Engineer: The surface our antibody Fv covers is a stretch of strands and neighbouring loops, together with the N-terminus, on the head decoration protein from Xanthomonadaceae.

The target sequence is MKSTPITATAFKTGNSPFLRGGSATFSNLSASAATLQGSDTEAGTYTTLATLPATSQTEVQNLPQWIKLSAAGTVYALAG

The starting design is VH: EVKLLESGPGLVAPSESLSITCTISGFSGTKYVASWIRQPPGKGLEWLGVITRDGDTYFNSLFKSRLSITRDNSKSQVFLEMDSLQTDDTAMYYCAKENTSPSIEYWGQGTSVTVSS VL: EIVMTQSPKFMSTSIGDRVNITCKATQNVEYDVTWYQQKPGQSPQALIFLTLLLATGVPARFTGSGSGTDFTLTINNVKSEDLADYFCLQDYDDTDTFGSGTKLEIK

Backbone model:
Amino acid sequence: MKSTPITATAFKTGNSPFLRGGSATFSNLSASAATLQGSDTEAGTYTTLATLPATSQTEVQNLPQWIKLSAAGTVYALAG
Amino acid sequence: EVKLLESGPGLVAPSESLSITCTISGFSGTKYVASWIRQPPGKGLEWLGVITRDGDTYFNSLFKSRLSITRDNSKSQVFLEMDSLQTDDTAMYYCAKENTSPSIEYWGQGTSVTVSS
Amino acid sequence: EIVMTQSPKFMSTSIGDRVNITCKATQNVEYDVTWYQQKPGQSPQALIFLTLLLATGVPARFTGSGSGTDFTLTINNVKSEDLADYFCLQDYDDTDTFGSGTKLEIK
């Protein structure tokens, strides 16, 4: 499966040929929960899109233009 | 239930072209990632290429000059074209569809292609 | 090109054993490794995604570990139905590479 690492650094969803389409499944490989955040602009206010439980996969639809984690983690976005 | 079925010519003469159709049933969407893989008799798996949800394609560099992957969303079909076949292109050819909710890959049963004069 | 060196090529084991199959990548592929099982006469099936994540319907006795360049598939409590070929796949860049495969036989 093709995957995109998601970090605490903002990522533009349109930059991935596999994430263009507005939805993805987020795989948290860590033993700690992670928080996925999003914004319509790079410098805007980031709001919570989902809580990603430890060692889990979470589908998120209607992704905004910019996404990041609230803190460093081990999270991958899968096309799907 | 999602099912994939490959349909190909079976027997191809050397230097001729191969066309294989992958028909996807049990899935109503048009936004999916599909891959082509082959397996020569008694040997391992060789990845051939992928088509993305937006129709972009990426190919194994060893085959790139001979491959084309396209899709027809109105028929739920993905196509593999390969040119200039030789006897070492004899293999089982598979299509596969990624699915991430649930996390699974759907594979077809494969279609056998023999290149022989 | 990223090459996946898989070992062993052949392994013979007994029911109940623990088996390790390894893949080494020629460069860092992070967690972008999928493990496949292919039973005789069947299409391959994915076992493990992203090095660690069990695919739907796969028994928990299959586990994956590693990151970067070194990856391991572990089969705990081997059963007769585990007779198969096993393959790793890297999908780190826009092209994929399979390992050469491991044939697992049951004594």

How do the two meet?

Analyst: VH covers the loop containing target F18 and R20 and reaches the strands at T25, Q57 and E59. VL covers target L29, Y76 and the N-terminal M1, K2 and S3. Binder residues carry a VH or VL label, unlabelled ones are the target's, and numbering runs sequentially along each chain. All structures and binding effects here are computed predictions, with no laboratory measurement behind them.

Engineer: What happens with VH R53H?

Analyst: This CDR-H2 arginine hydrogen-bonds to the backbone of target F18 and S23. Predicted affinity is about the same, so the starting design remains the running best. Histidine only grazes P17, and the salt bridge from VH D56 to R20 disappears. The contacts don't explain why those losses are tolerated.

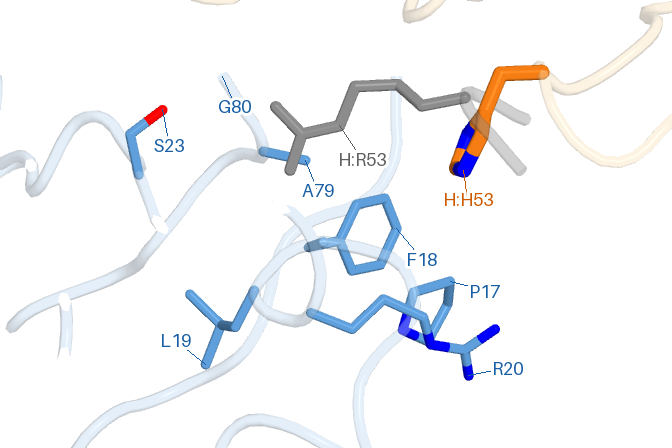
VH R53H is shown near target P17, F18 and S23, with the old side chain gray, the new one orange and target residues blue. Each close-up shows one of several predicted models, with close polar atoms joined by dashes; the text counts only contacts that most of the models share.

Engineer: And VL L50A, in CDR-L2?

Analyst: The leucine lies against target L29, Y76 and L78. Predicted binding is essentially unchanged, and the substitution is not kept. Alanine retains only L29, while VL D32 now touches Y76, which may offset the missing bulk.

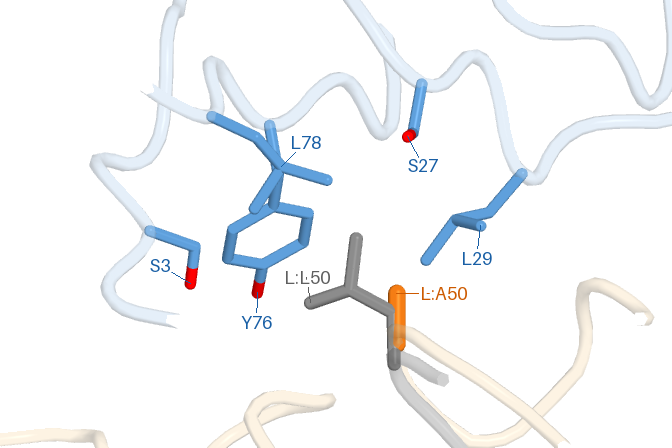
VL L50A is shown with target L29, Y76 and L78.

Engineer: How does VH R53K fare?

Analyst: It replaces the same arginine that bonds to the F18 and S23 backbone. The result is a predicted loss, so arginine stays. No reliable bound arrangement emerges. Positive charge alone seems insufficient here, though why histidine does better than lysine is unclear.

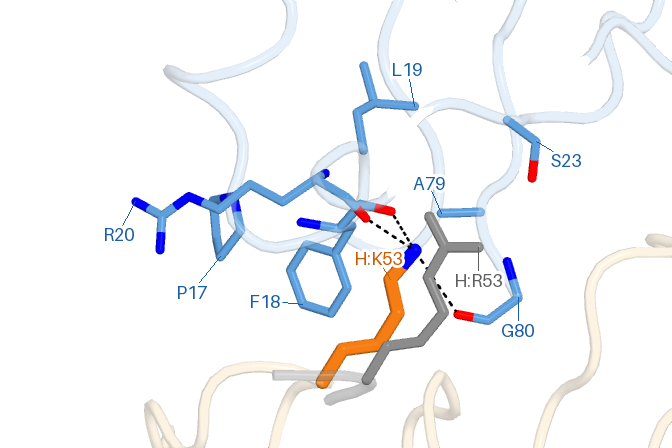
VH R53K is shown with target F18, R20 and S23.

Engineer: What about VL D96W, in CDR-L3?

Analyst: The aspartate forms a salt bridge with target K2. The substitution is predicted to boost binding, and this candidate becomes the running best. Tryptophan rests against K2, while VH E98 and VL D91 form salt bridges to it. Plausibly the ring covers the lysine's hydrocarbon stem while other acids satisfy its charge.

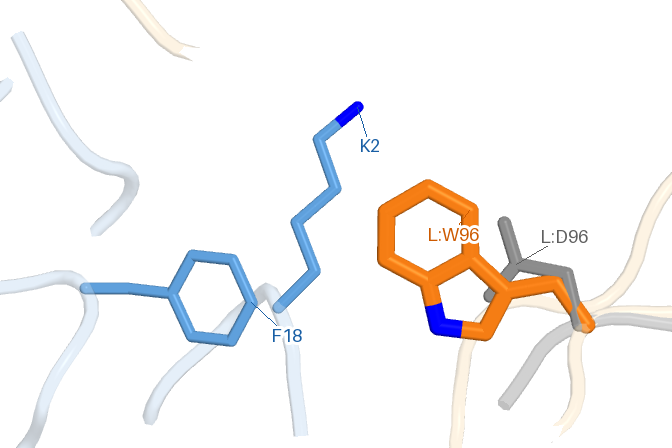
VL D96W is shown with target K2 and F18.

Engineer: On that background, what does VL L52Y + VL L53Y do?

Analyst: Both CDR-L2 leucines meet target L29, VL L52 only lightly. Predicted affinity is far lower, and the pair is dropped. The complex has no dependable pose. The larger rings may crowd this patch, but neither substitution can be singled out.

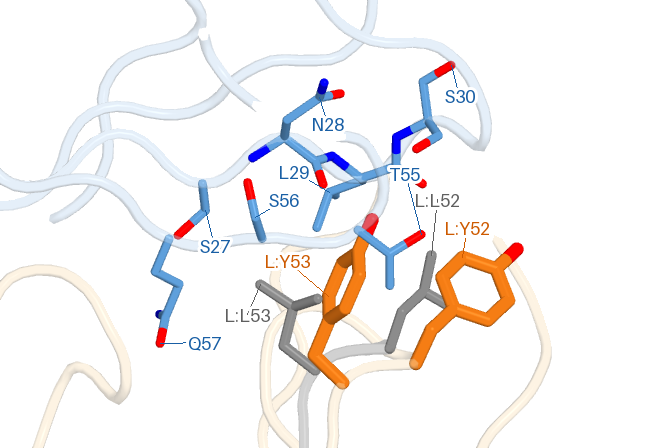
VL L52Y + VL L53Y is laid onto the earlier design's pose, near target L29, T55 and Q57.

Engineer: And VH E98S, in CDR-H3?

Analyst: The glutamate lies against target K2 and pairs with its charge. Serine is predicted to diminish binding, so glutamate stays. The short side chain finds no lasting partner, and VH contacts with F18 fall away, although VL Y92 picks up K2. Reach and negative charge both probably matter.

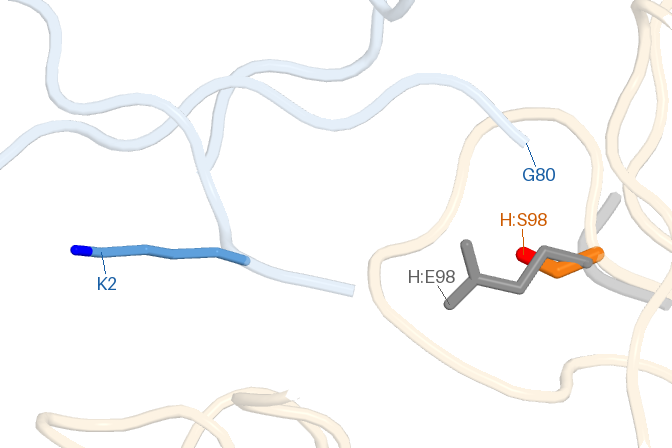
VH E98S is shown with target K2 and G80.

Engineer: What comes of VL D94H?

Analyst: This CDR-L3 aspartate just brushes target M1. There is a large predicted loss, and the candidate is set aside. Its placement on the target is uncertain, so contacts offer no explanation. A bulky ring may fit poorly beside the N-terminus.

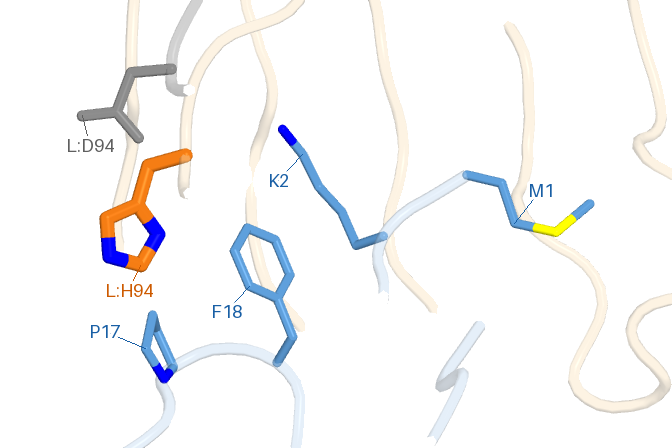
VL D94H is shown with target M1, K2, P17 and F18.

Engineer: How about VL D32Q, in CDR-L1?

Analyst: The aspartate hydrogen-bonds to target S3. Predicted affinity is higher, so the substitution joins VL D96W in the running best. Glutamine bonds to the S3 backbone and nestles against M1, S3 and Y76, though VH R53 loses its bond to F18. The longer, neutral side chain seems to bridge the N-terminus and the strand surface.

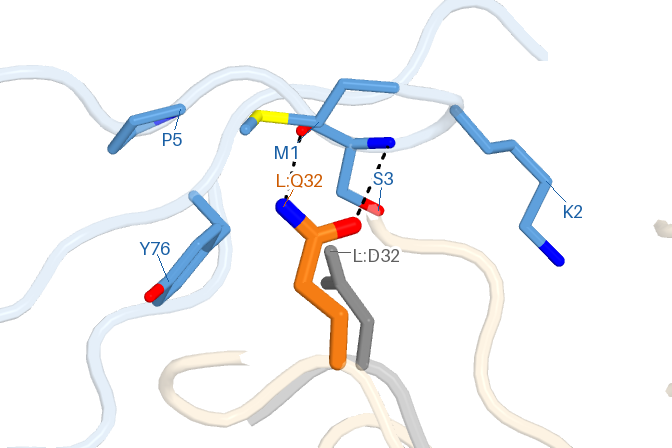
VL D32Q is shown with target M1, S3 and Y76.

Engineer: What about VH Y58K + VH S101G + VL D91K?

Analyst: VH Y58 covers target P17 and F18, VH S101 grazes E59, and VL D91 holds K2 through packing, a backbone hydrogen bond and a salt bridge. Together they bring a predicted loss, and none is kept. VH K58 touches M1 instead, VH G101 skims T25 and Q57, and VL K91 hardly reaches M1 and K2. Repulsion near K2 or lost aromatic cover could be responsible, but the effects can't be separated.

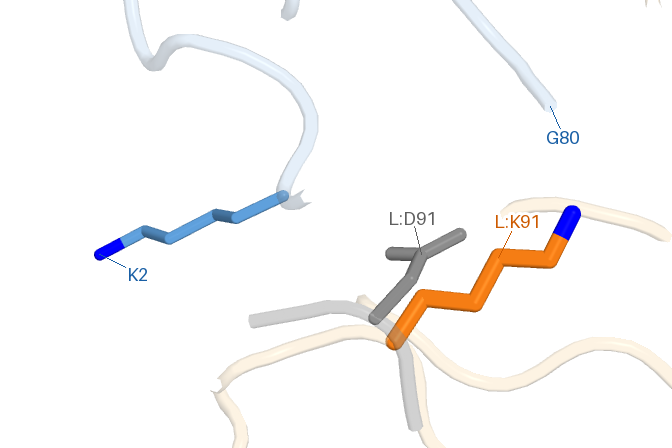
VL D91K is shown with target K2 and G80.

Engineer: And VL W96D, which restores the starting residue?

Analyst: The tryptophan now sits against target K2 and F18. The reversal is a predicted gain, giving a running best that differs from the start only by VL D32Q. Aspartate regains its salt bridge to K2, while VH E98 loses its own and touches M1. Since the opposite swap is favored alongside VL D32, the preference here may depend on neighbouring residues, though the contacts don't settle why.

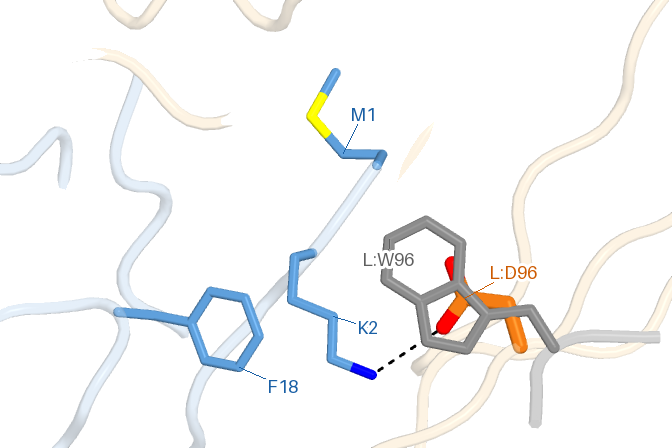
VL W96D is shown with target M1, K2 and F18.

Engineer: What does VH S101N do?

Analyst: This CDR-H3 serine rests against target E59. Predicted affinity is lower with asparagine, so serine stays. The new side chain leaves E59 and only brushes T25, and VH S103 loses its hydrogen bond to Q57. The amide may shift the loop without finding a partner.

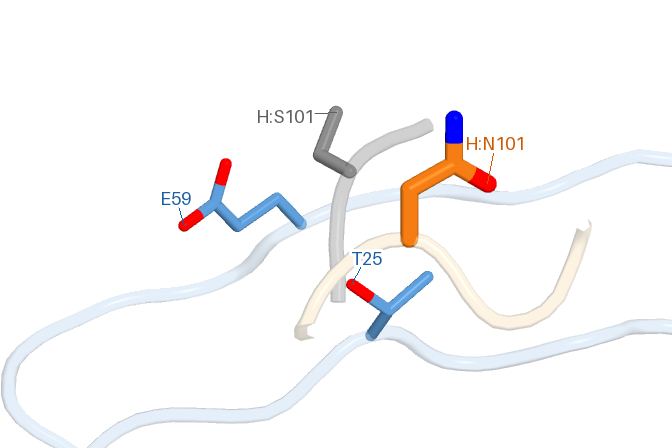
VH S101N is shown with target T25 and E59.

Engineer: How does VH Y58F + VL D94N compare?

Analyst: The tyrosine covers target P17 and F18, and the aspartate has a backbone hydrogen bond with K2. The pair is predicted to boost binding, and both enter the running best. Phenylalanine keeps the same partners, suggesting the hydroxyl is dispensable, and asparagine settles against F18. Unlike histidine, it roughly preserves aspartate's shape, which may matter, but neither substitution can take the credit alone.

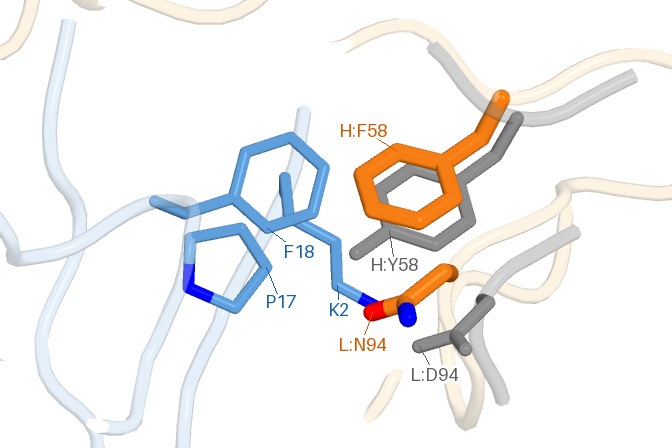
VH Y58F + VL D94N is shown with target K2, P17 and F18.

Engineer: And VH S101T + VH S103T + VL D93E?

Analyst: VH S101 lightly touches target T25 and E59, VH S103 bonds to Q57, and VL D93 bonds through its backbone to K2. Predicted affinity holds about level, so the running best stands. VH T101 adds a hydrogen bond to T25, and the other two keep their bonds. These conservative changes probably preserve much the same chemistry.

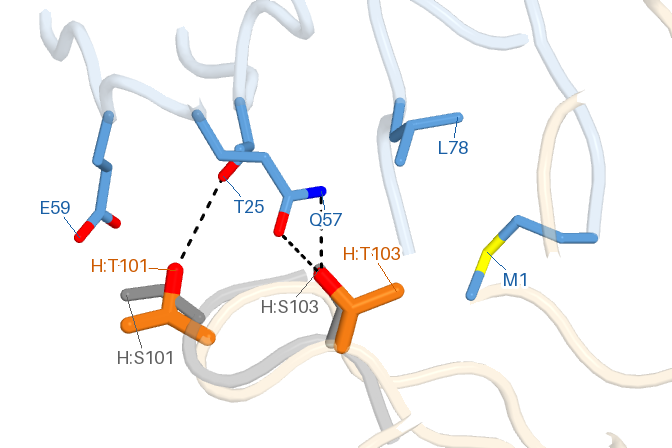
VH S101T + VH S103T is shown with target T25, Q57 and E59.

Engineer: What about VH S101R + VL D91E + VL T95D?

Analyst: The serine again skims target T25 and E59. VL D91 touches M1 and K2 and hydrogen-bonds with K2 and S3, while VL T95 has no stable contact. Predicted affinity is higher, and all three are carried forward. VH R101 forms a salt bridge with E59, VL E91 lies against M1 and bonds to its backbone, and VL D95 still has no steady partner. VH R53 also gains A79. The new charge pair is an appealing explanation, but no candidate isolates it.

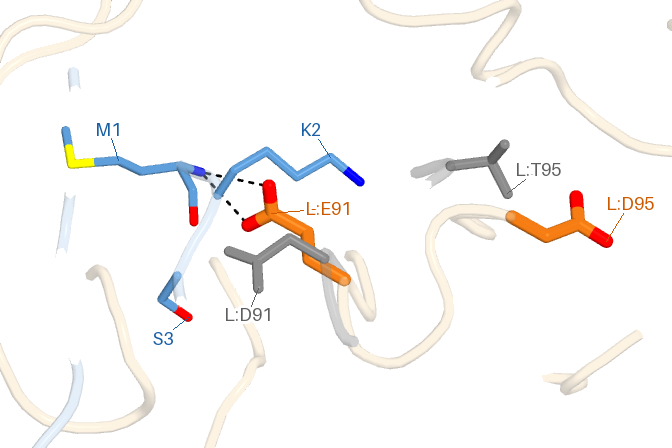
VL D91E + VL T95D is shown with target M1, K2 and S3.

Engineer: What happens with VL Y31V?

Analyst: This CDR-L1 tyrosine spans target L29, T74 and Y76, with a backbone hydrogen bond to Y76. Valine is predicted to diminish binding and is not adopted. It touches only Y76, and is probably too short to cover the patch as the ring does.

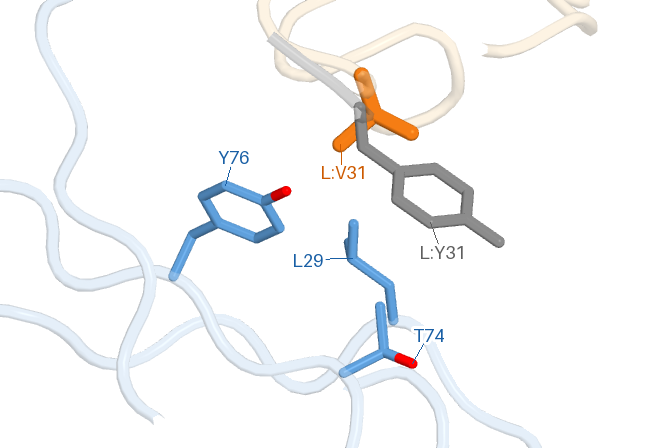
VL Y31V is shown with target L29, T74 and Y76.

Engineer: And next door, VL E30N?

Analyst: The glutamate hydrogen-bonds to target Y76. Predicted binding scarcely moves, so glutamate stays. Asparagine leans against Y76 instead, which suggests that neither the charge nor that bond is essential.

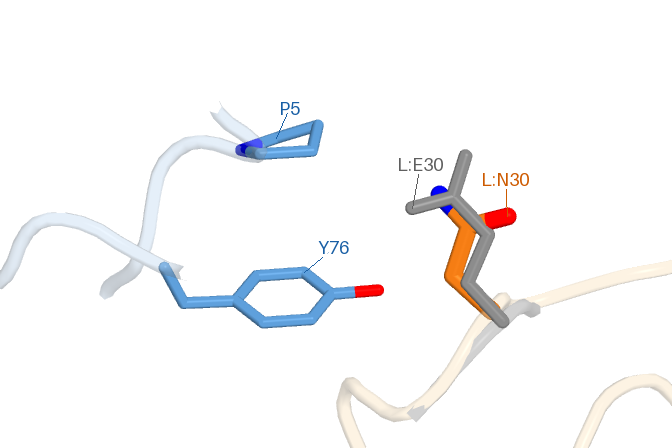
VL E30N is shown with target P5 and Y76.

Engineer: How does VL F49W fare?

Analyst: This framework phenylalanine sits against target M1. The candidate shows a predicted loss and is dropped. Tryptophan still touches M1, but across the interface VH R53 loses its bonds to the backbone of L19, S23 and A79. The larger ring may nudge the whole Fv out of position.

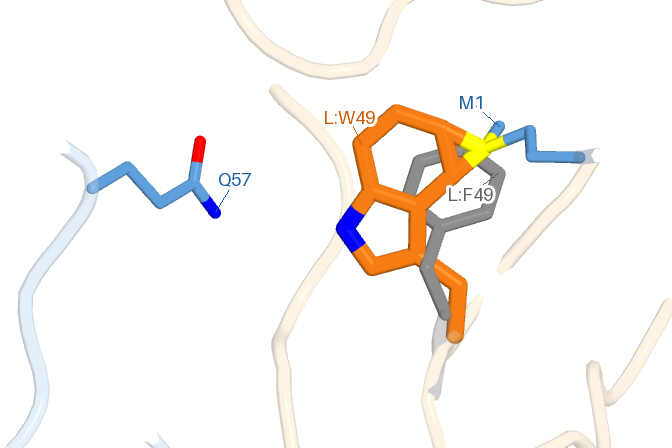
VL F49W is shown with target M1 and Q57.

Engineer: Which design is best overall?

Analyst: It carries VH Y58F + VH S101R + VL D32Q + VL D91E + VL D94N + VL T95D. Its predicted affinity is far higher than the starting design's, and its interface is modelled with confidence.

Its sequence is VH: EVKLLESGPGLVAPSESLSITCTISGFSGTKYVASWIRQPPGKGLEWLGVITRDGDTFFNSLFKSRLSITRDNSKSQVFLEMDSLQTDDTAMYYCAKENTRPSIEYWGQGTSVTVSS VL: EIVMTQSPKFMSTSIGDRVNITCKATQNVEYQVTWYQQKPGQSPQALIFLTLLLATGVPARFTGSGSGTDFTLTINNVKSEDLADYFCLQEYDNDDTFGSGTKLEIK

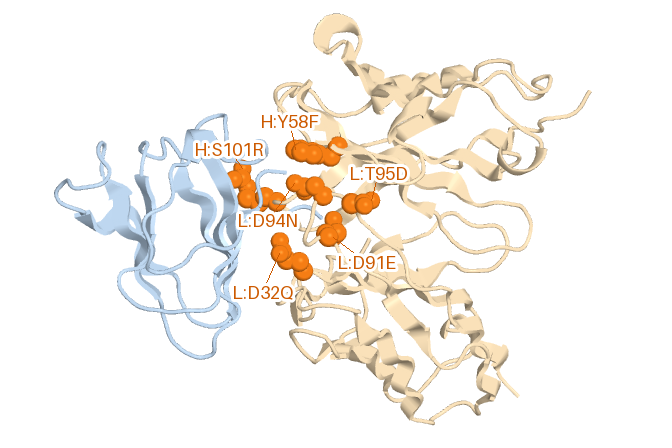
The whole final complex is shown with the target pale blue, the binder pale orange and side chains that differ from the start as orange spheres.

Engineer: So what does this target want from a binder?

Analyst: Around target M1, K2 and S3, the predictions favor acids and amides: VH E98, VL E91 and VL D96, with VL N94 bonding to K2 and VL Q32 linking S3 to Y76. They favor nonpolar cover too, with VH F58 over P17 and F18, VL F49 on M1, VL Y31 across L29, T74 and Y76, and VL L52 and VL L53 beside L29. In the best model, VH R53 donates hydrogen bonds to the target backbone, VH R101 pairs with E59, and a small hydroxyl side chain at VH 103 meets Q57.

They disfavor shortening VH E98 or VL Y31, lysine at VH 53, asparagine at VH 101, histidine at VL 94, tryptophan at VL 49, and paired tyrosines at VL 52 and VL 53. Positive charge beside K2 is also suspect, though it appears only in a combined candidate. The preference at VL 96 reverses with the background, so residues around the target's N-terminus are best judged together.